A surface that mixes oily and charged side chains poses a chemical problem: a binder has to cover the nonpolar parts while leaving the polar ones a partner or access to water. The site on this MIP18 family-like domain-containing protein from Chloroflexota was such a surface, built from helices and loops, and the binder was a nanobody. All structures and binding effects described here were computed, and none was measured at the bench.

Target sequence: MKTQLKERKMDEQKVIQALSQVEHPEIGSTLVDLGMVKDIQVEGDHVSLKLVLPMLGIPPAIRDYMINSLQQAVADQGVKVQVALAEMTPQERQRFFMMEQQNWKG

Starting nanobody: QVQLVESGGGVVQPGRSLRLSCAASGSVSSIIFLGWYRQAPGKQRELVASIFIKVGRTNYADSVKGRFTISRDNSKNTMYLQMNSLKPEDTAVYYCYAGLRRGFSPRSYDYDEYWGQGTQVTVSS

Structure prediction before any mutation:
């Protein structure tokens, strides 16, 4: 019981760490640091999170790329990612654009 | 403006391979993102494989990773999707997609999107 619970906590930490390292395709920063990934909840073989976008209507290709990147980050752990979309607040958007300008790679 | 023309679709048996081509013309030097989407009957269109050209990052849908490979021939302005070990669930219309940046912000208003007409892939015995 104790060993099994500790293994679950380590598996959760590995999932969260993997998701936290996913980078934006054109910005030299992680999605978490950009404020684009929030509320990571690991529940069994699923993880739920919010993908927080600077504006609604982001091109589907950019959204799809990020979702696939998050799933790929944890695919070898047998975990499926459930994504809820959300929009940044004005303050979050201002910070995001500052980080985009400072770390632009694309 | 960019035009995209797909080819290479067809009917094949499970376990076989196909190679799709997407020839790009027009303002091809402005393309920053290339991808393959697919849409099966009654399903939503999904991103299958993609590449951000400048940074060289590739991405694959989980269902095709290890079986499909995206590649480019810059001298011919052509993108390819090598599809190995095909399964019935790969049956779909496959679309070539290109994204071009127009302005200052990379988000929803800074990309022009171009789509091919699609090529049918049917995997059936």

Residues were numbered sequentially along each chain, without an antibody numbering scheme. Each design was made from and compared with the best so far, called the template.

Given p.Phe33Leu in CDR1, the binder was predicted to bind no differently. Leucine lay against target Ala61 as phenylalanine had, suggesting that this contact did not require an aromatic ring. Binder Tyr109 also reached target Pro54 and Phe96, but the template was left as it was.

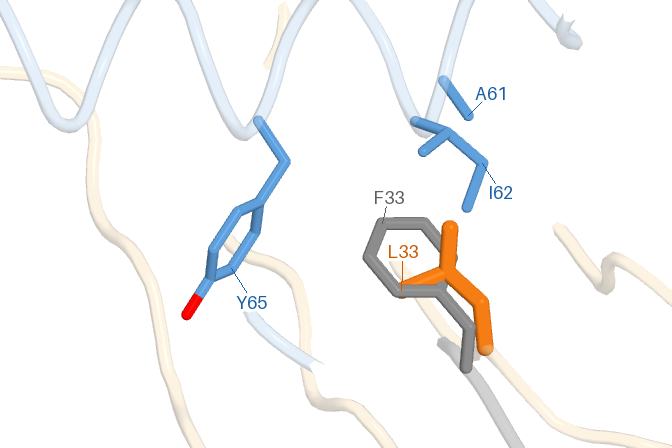
Binder p.Phe33Leu beside target Ala61, Ile62 and Tyr65, with the old side chain gray, the new one orange and target residues blue. Each close-up shows one of several predicted models, with close polar atoms joined by dashes; a bond that most other predictions lack is treated as absent in the text.

As for p.Arg57Trp in CDR2, the binder ended up with far worse predicted binding. Arginine had formed a salt bridge with target Glu23, whereas the tryptophan design could not be placed reliably. Lost charge or the bulk of a rigid indole could have been responsible.

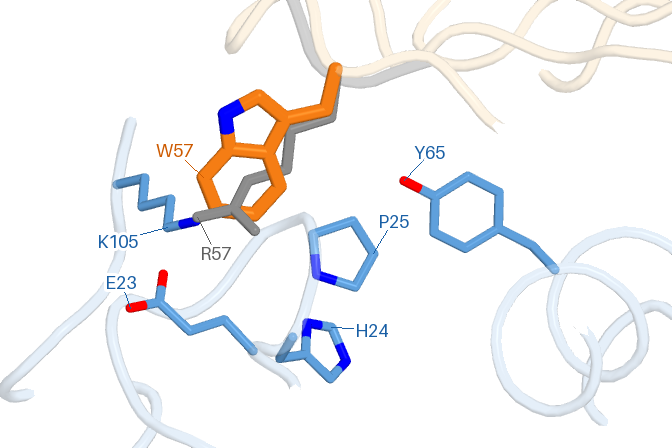
Binder p.Arg57Trp with target Glu23, His24, Pro25, Tyr65 and Lys105.

The substitution p.Phe52Leu in CDR2 seemed to hurt modelled binding. Phenylalanine had spanned target Pro25, Glu26, Ile62 and Tyr65, while leucine reached only Pro25 and Tyr65. The broad ring probably filled the space between the target's loop and helix more completely.

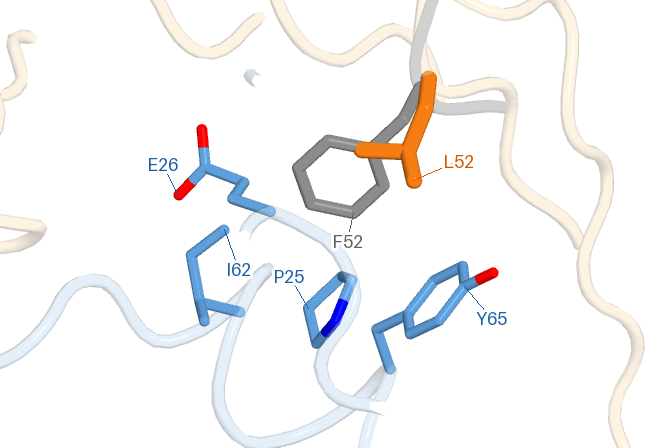
Binder p.Phe52Leu with target Pro25, Glu26, Ile62 and Tyr65.

For the design combining p.Arg57Trp with p.Tyr111Val in CDR3, predicted binding deteriorated sharply. Binder Tyr111 had hydrogen-bonded to target Glu26 and covered target Pro59 and Ile62. No trustworthy complex emerged, but that had also happened with the tryptophan alone, so little could be learned about the valine.

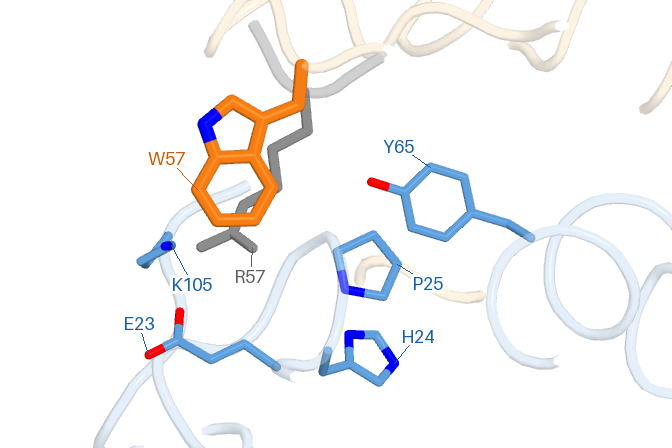
Binder p.Arg57Trp, laid onto the earlier design's pose, with target Glu23, His24, Pro25, Tyr65 and Lys105.

With p.Asn59Lys in CDR2 and p.Tyr97Lys in CDR3, computed affinity fell far below the template's. Binder Asn59 had touched target Tyr65 and hydrogen-bonded to Asn68 and Ser69, and binder Tyr97 had rested on target Ala61. The new binding geometry was uncertain. Burying charges against this uncharged patch may have been costly, though neither lysine was tested alone.

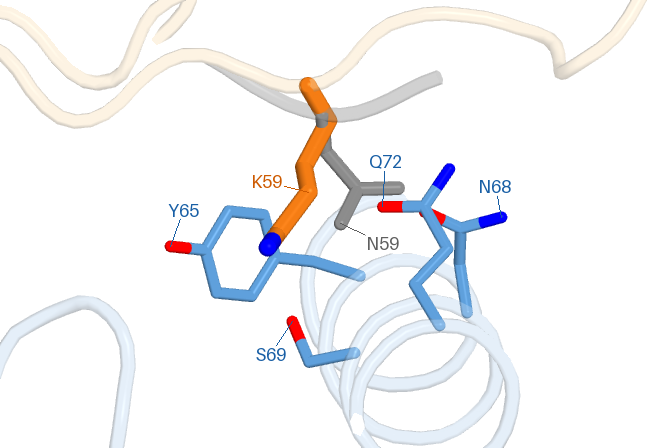
Binder p.Asn59Lys with target Tyr65, Asn68, Ser69 and Gln72.

When given p.Phe52Ser and p.Val55Tyr in CDR2, the binder was expected to bind worse. Serine traded the ring's broad packing for a hydrogen bond to the backbone of target Pro25, and binder position 55 switched from target Lys105 to Ile27. As with leucine, shrinking binder position 52 plausibly cost nonpolar contact, although the tyrosine may have contributed to the decline.

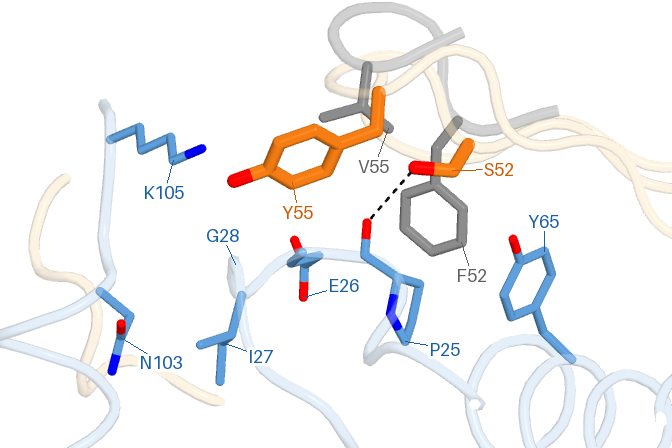
Binder p.Phe52Ser and p.Val55Tyr with target residues including Pro25, Ile27, Tyr65 and Lys105.

As for p.Arg107Ser with p.Ser108Thr in CDR3, modelled binding came out worse. Binder Arg107 had only grazed target Glu100, whereas serine hydrogen-bonded to it and met target Phe97. Threonine, however, gave up the contact of binder Ser108 with target Ile58 and merely brushed Met55. Binder Tyr37 also lost its hydrogen bond to target Asp64, so the local gains may have been outweighed.

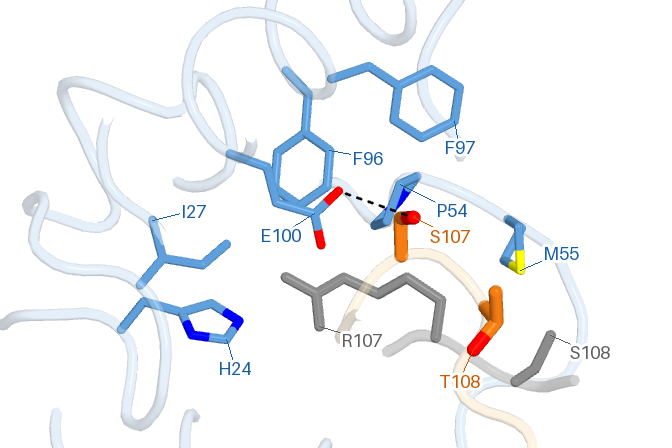
Binder p.Arg107Ser and p.Ser108Thr with target residues including Met55, Phe97 and Glu100.

The CDR3 pair p.Arg101Leu and p.Ser108Gly seemed to hurt predicted binding badly, leaving no dependable model of the complex. Binder Arg101 had paired with target Glu26 and lain against Trp104, and binder Ser108 had touched target Ile58. Leucine could not satisfy a carboxylate, and glycine may have loosened the loop, but the effects were not separable.

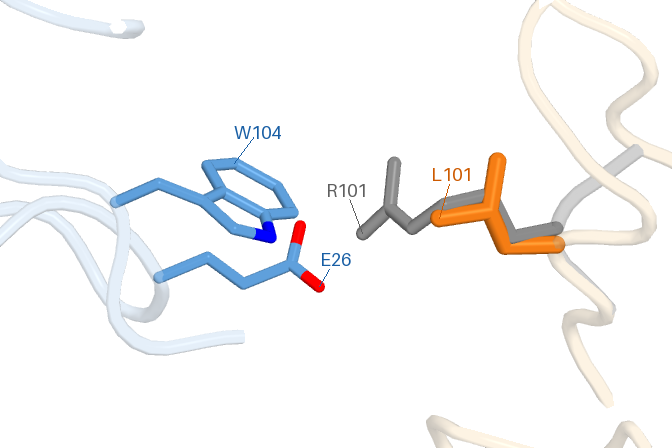
Binder p.Arg101Leu, laid onto the earlier design's pose, with target Glu26 and Trp104.

For the p.Pro106Ser design, altered in CDR3, predicted binding improved. Proline had contacted target Glu100 and Trp104, and serine kept only Trp104. However, the backbone of binder Ser108 now hydrogen-bonded to target Glu100, while framework Leu47 of the binder gained packing on target Tyr65 and a backbone hydrogen bond to Asn68. Removing proline's backbone constraint perhaps let the binder settle more closely. This design became the template.

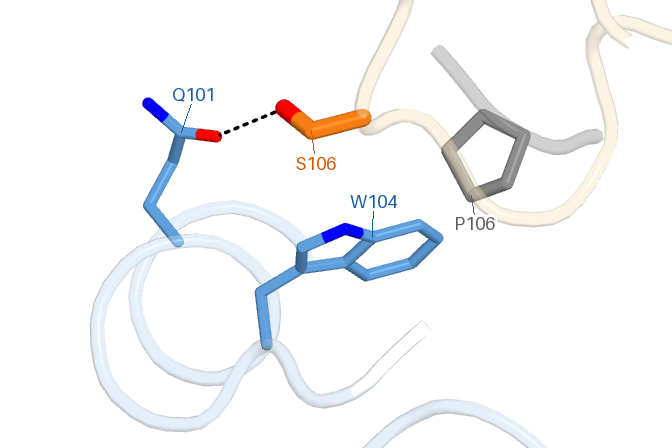
Binder p.Pro106Ser with target Gln101 and Trp104, the old binder laid onto the new pose.

With p.Arg57Lys and p.Arg101Tyr, computed affinity was greatly diminished. Lysine kept the salt bridge to target Glu23 but no longer touched Pro25. Tyrosine stayed against target Trp104 and offered Glu26 a neutral hydrogen bond in place of a salt bridge. The contacts recently gained by binder Leu47 and Ser108 disappeared. Weaker pairing with target Glu26 was one plausible cause.

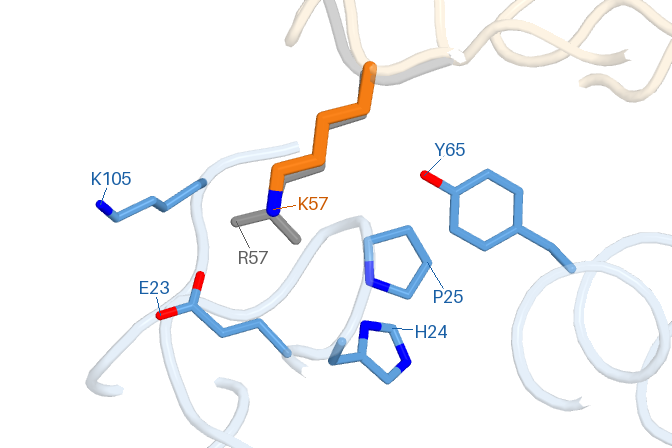
Binder p.Arg57Lys with target Glu23, His24, Pro25, Tyr65 and Lys105.

Given p.Ile32Thr in CDR1 and p.Tyr111Phe in CDR3, the binder was predicted to bind better. Binder Ile32 had scarcely reached target Glu26, and threonine made no lasting contact. Phenylalanine covered target Pro59 and Ile62 just as tyrosine had, so the hydroxyl appeared dispensable on this nonpolar patch. Binder Phe33 gained target Tyr65, while binder Asn59 and Ser108 lost hydrogen bonds. The contacts did not clearly explain the gain, and both substitutions entered the template.

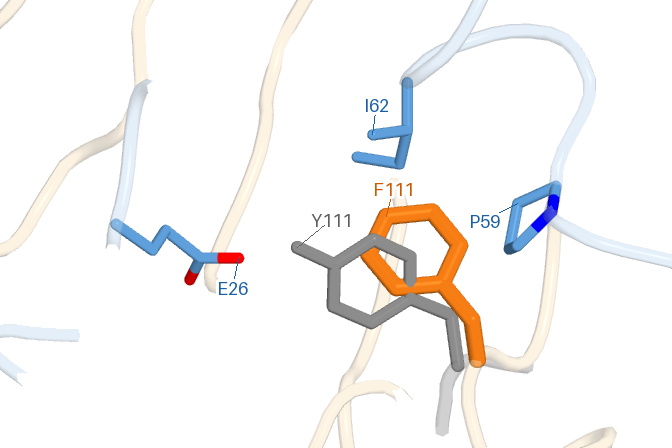
Binder p.Tyr111Phe with target Glu26, Pro59 and Ile62.

As for p.Arg57Lys with p.Ser105Gly in CDR3, the binder ended up with worse predicted binding. Lysine reproduced the arginine's contacts with target Glu23, His24 and Pro25, and likewise sat near the positive charge of target Lys105. Glycine lost the hydrogen bond from binder Ser105 to target Glu100 and only skimmed Trp104. That made glycine the likelier cause, though it was not isolated.

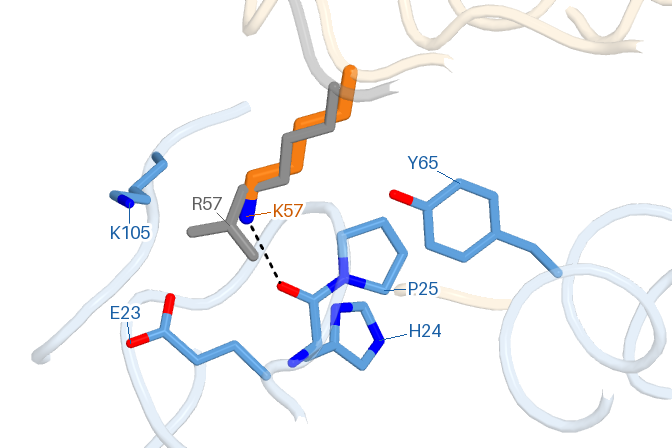
Binder p.Arg57Lys among target Glu23, His24, Pro25, Tyr65 and Lys105.

The substitution p.Asp110Ser in CDR3 seemed to hurt computed binding. Neither side chain had a persistent contact with the target, so the interface offered no explanation. An effect on loop shape or overall charge remained a conjecture.

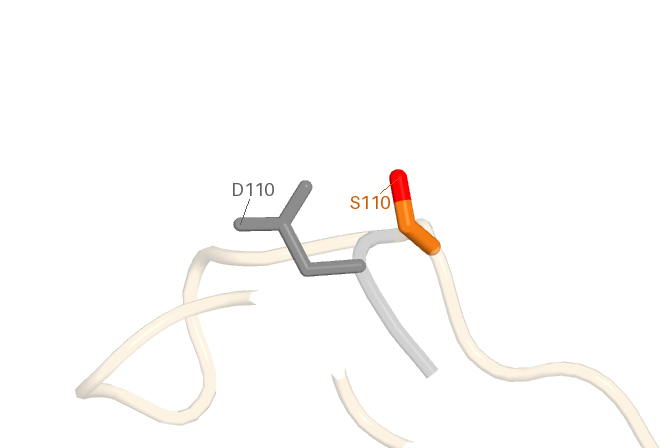
Binder p.Asp110Ser, with no target residue close enough to be drawn.

For the p.Ser105Tyr design, modelled binding deteriorated greatly. The ring leaned on target Glu100 where serine had hydrogen-bonded to it. Farther away, binder Lys54 and Arg57 lost hydrogen bonds to the backbone of target Gly106 and His24, respectively. Taken with the glycine design, this suggested that a small hydrogen-bonding side chain suited the position.

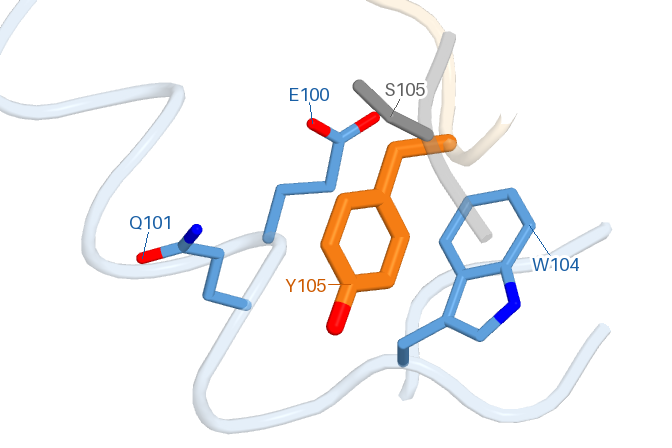
Binder p.Ser105Tyr with target Glu100, Gln101 and Trp104.

With p.Arg57Lys and p.Arg101Tyr, now applied to the newer template, predicted affinity was diminished. Lysine retained only the salt bridge to target Glu23. Tyrosine left target Trp104 and lay against Glu26, Pro59 and Ile62, while binder Phe33 and Leu47 lost touch with target Tyr65. The added packing apparently did not make up for these losses and the missing salt bridge to target Glu26.

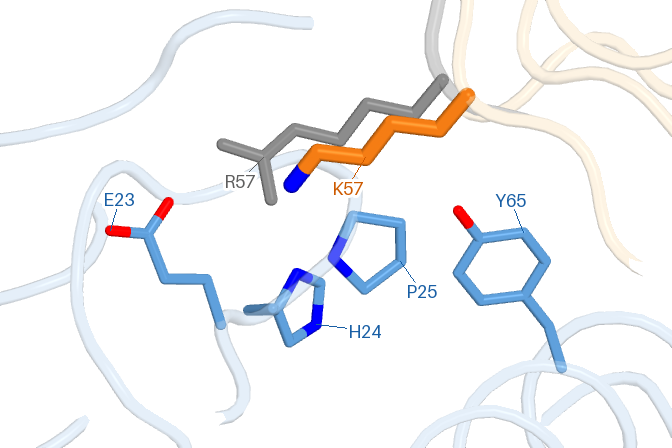
Binder p.Arg57Lys with target Glu23, His24, Pro25 and Tyr65.

When given p.Arg57Ser and p.Asn59Ser in CDR2, the binder was expected to bind better. Binder Ser57 gave up the salt bridge to target Glu23 and the backbone bond to His24, but escaped the like charge of target Lys105 and both touched Pro25 and hydrogen-bonded to its backbone. Binder Ser59 exchanged contacts with target Asn68 and Ser69 for a hydrogen bond to the backbone of Tyr65, still packing against that residue. The backbone of binder Thr58 also bonded to target Tyr65. Short polar side chains may have allowed a closer approach, and the dispensable salt bridge pointed to bulk as the earlier problem with tryptophan. Both serines joined the template.

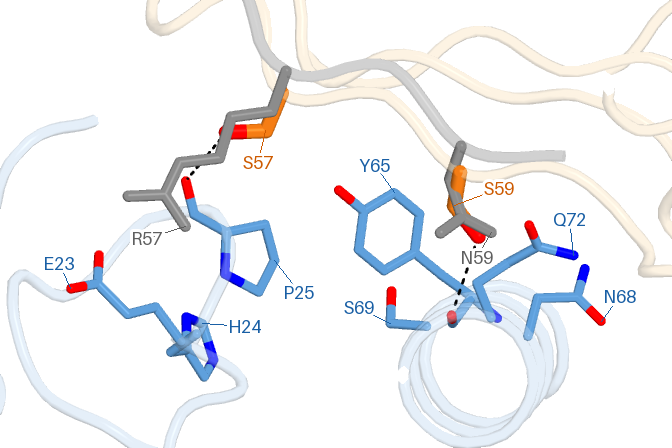
Binder p.Arg57Ser and p.Asn59Ser with target residues including Glu23, Pro25, Tyr65 and Ser69.

As for p.Ser50Val in CDR2, predicted binding came out far worse. Serine had been at the edge of contact with target Tyr65, and valine pressed against it. Binder Phe33 and Leu47 then lost that tyrosine, and Leu47 lost its backbone bond to target Asn68. The branched side chain probably crowded a space that its neighbours had used better.

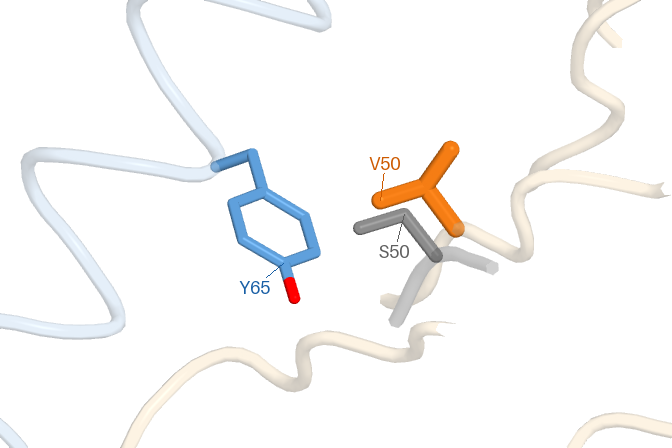
Binder p.Ser50Val with target Tyr65.

The CDR2 pair p.Lys54Asn and p.Ser57Val seemed to hurt modelled binding. Asparagine still touched target Gly106 but lacked the lysine's hydrogen bond to its backbone. Valine, having no hydroxyl, lost the bond to target Pro25 and only brushed Pro25 and Tyr65. Binder Thr58 and Ser59 lost their bonds to target Tyr65, and binder Asp62 its salt bridge to target Lys80. Either substitution could have unsettled this polar network.

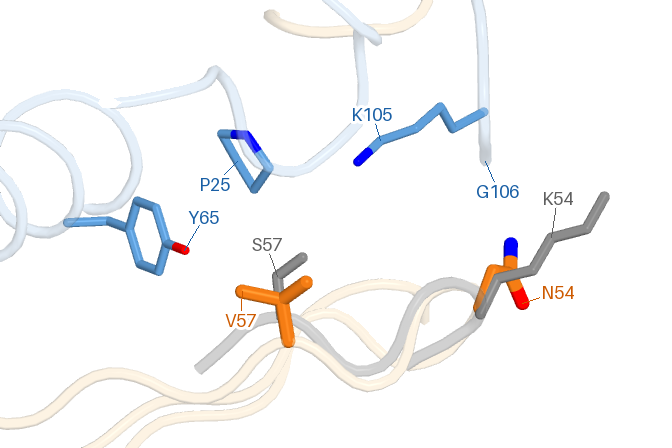
Binder p.Lys54Asn and p.Ser57Val with target Pro25, Tyr65, Lys105 and Gly106.

The best design overall carried p.Ile32Thr, p.Arg57Ser, p.Asn59Ser, p.Pro106Ser and p.Tyr111Phe. It was predicted to bind far better than the starting nanobody, with a confidently modelled interface.

Final nanobody: QVQLVESGGGVVQPGRSLRLSCAASGSVSSITFLGWYRQAPGKQRELVASIFIKVGSTSYADSVKGRFTISRDNSKNTMYLQMNSLKPEDTAVYYCYAGLRRGFSSRSYDFDEYWGQGTQVTVSS

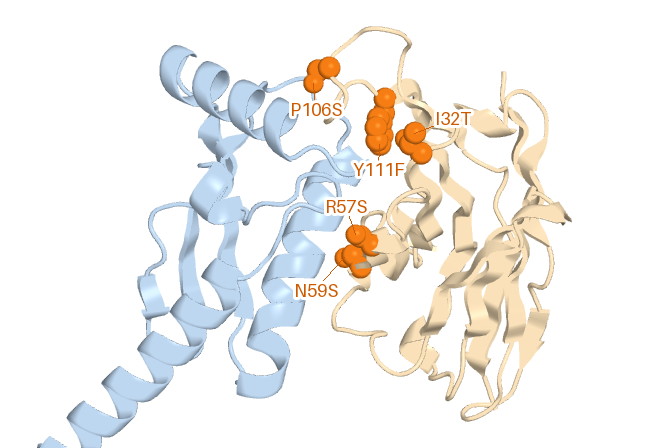
The final complex, with the target pale blue, the binder pale orange and side chains that differ from the start as orange spheres.

The predictions favored nonpolar cover over target Pro25, Pro59, Ala61, Ile62 and Tyr65. Binder Phe52 and Phe111 supplied it along with Phe33, Leu47, Tyr97 and Tyr109. A broad ring was preferred at binder position 52, whereas leucine had sufficed at 33 in the starting design. Around this core, the models favored keeping binder Arg101 against target Glu26 and Trp104, binder Lys54 at target Gly106, and binder Asp110 despite its lack of contact. The binder's framework added polar links from Tyr37, Asp62 and Lys65 to target Asp64, Lys80 and Gln72, respectively.

Elsewhere the predictions favored serine: at binder positions 57 and 59 together, reaching the target backbone; at 50, leaving room for target Tyr65; and at 105, 106 and 108, near target Glu100 and Trp104. They disfavored added bulk at binder positions 50, 57 and 105, lysines at 59 and 97 together, and designs that gave up the ring at 52 or the charge at 101.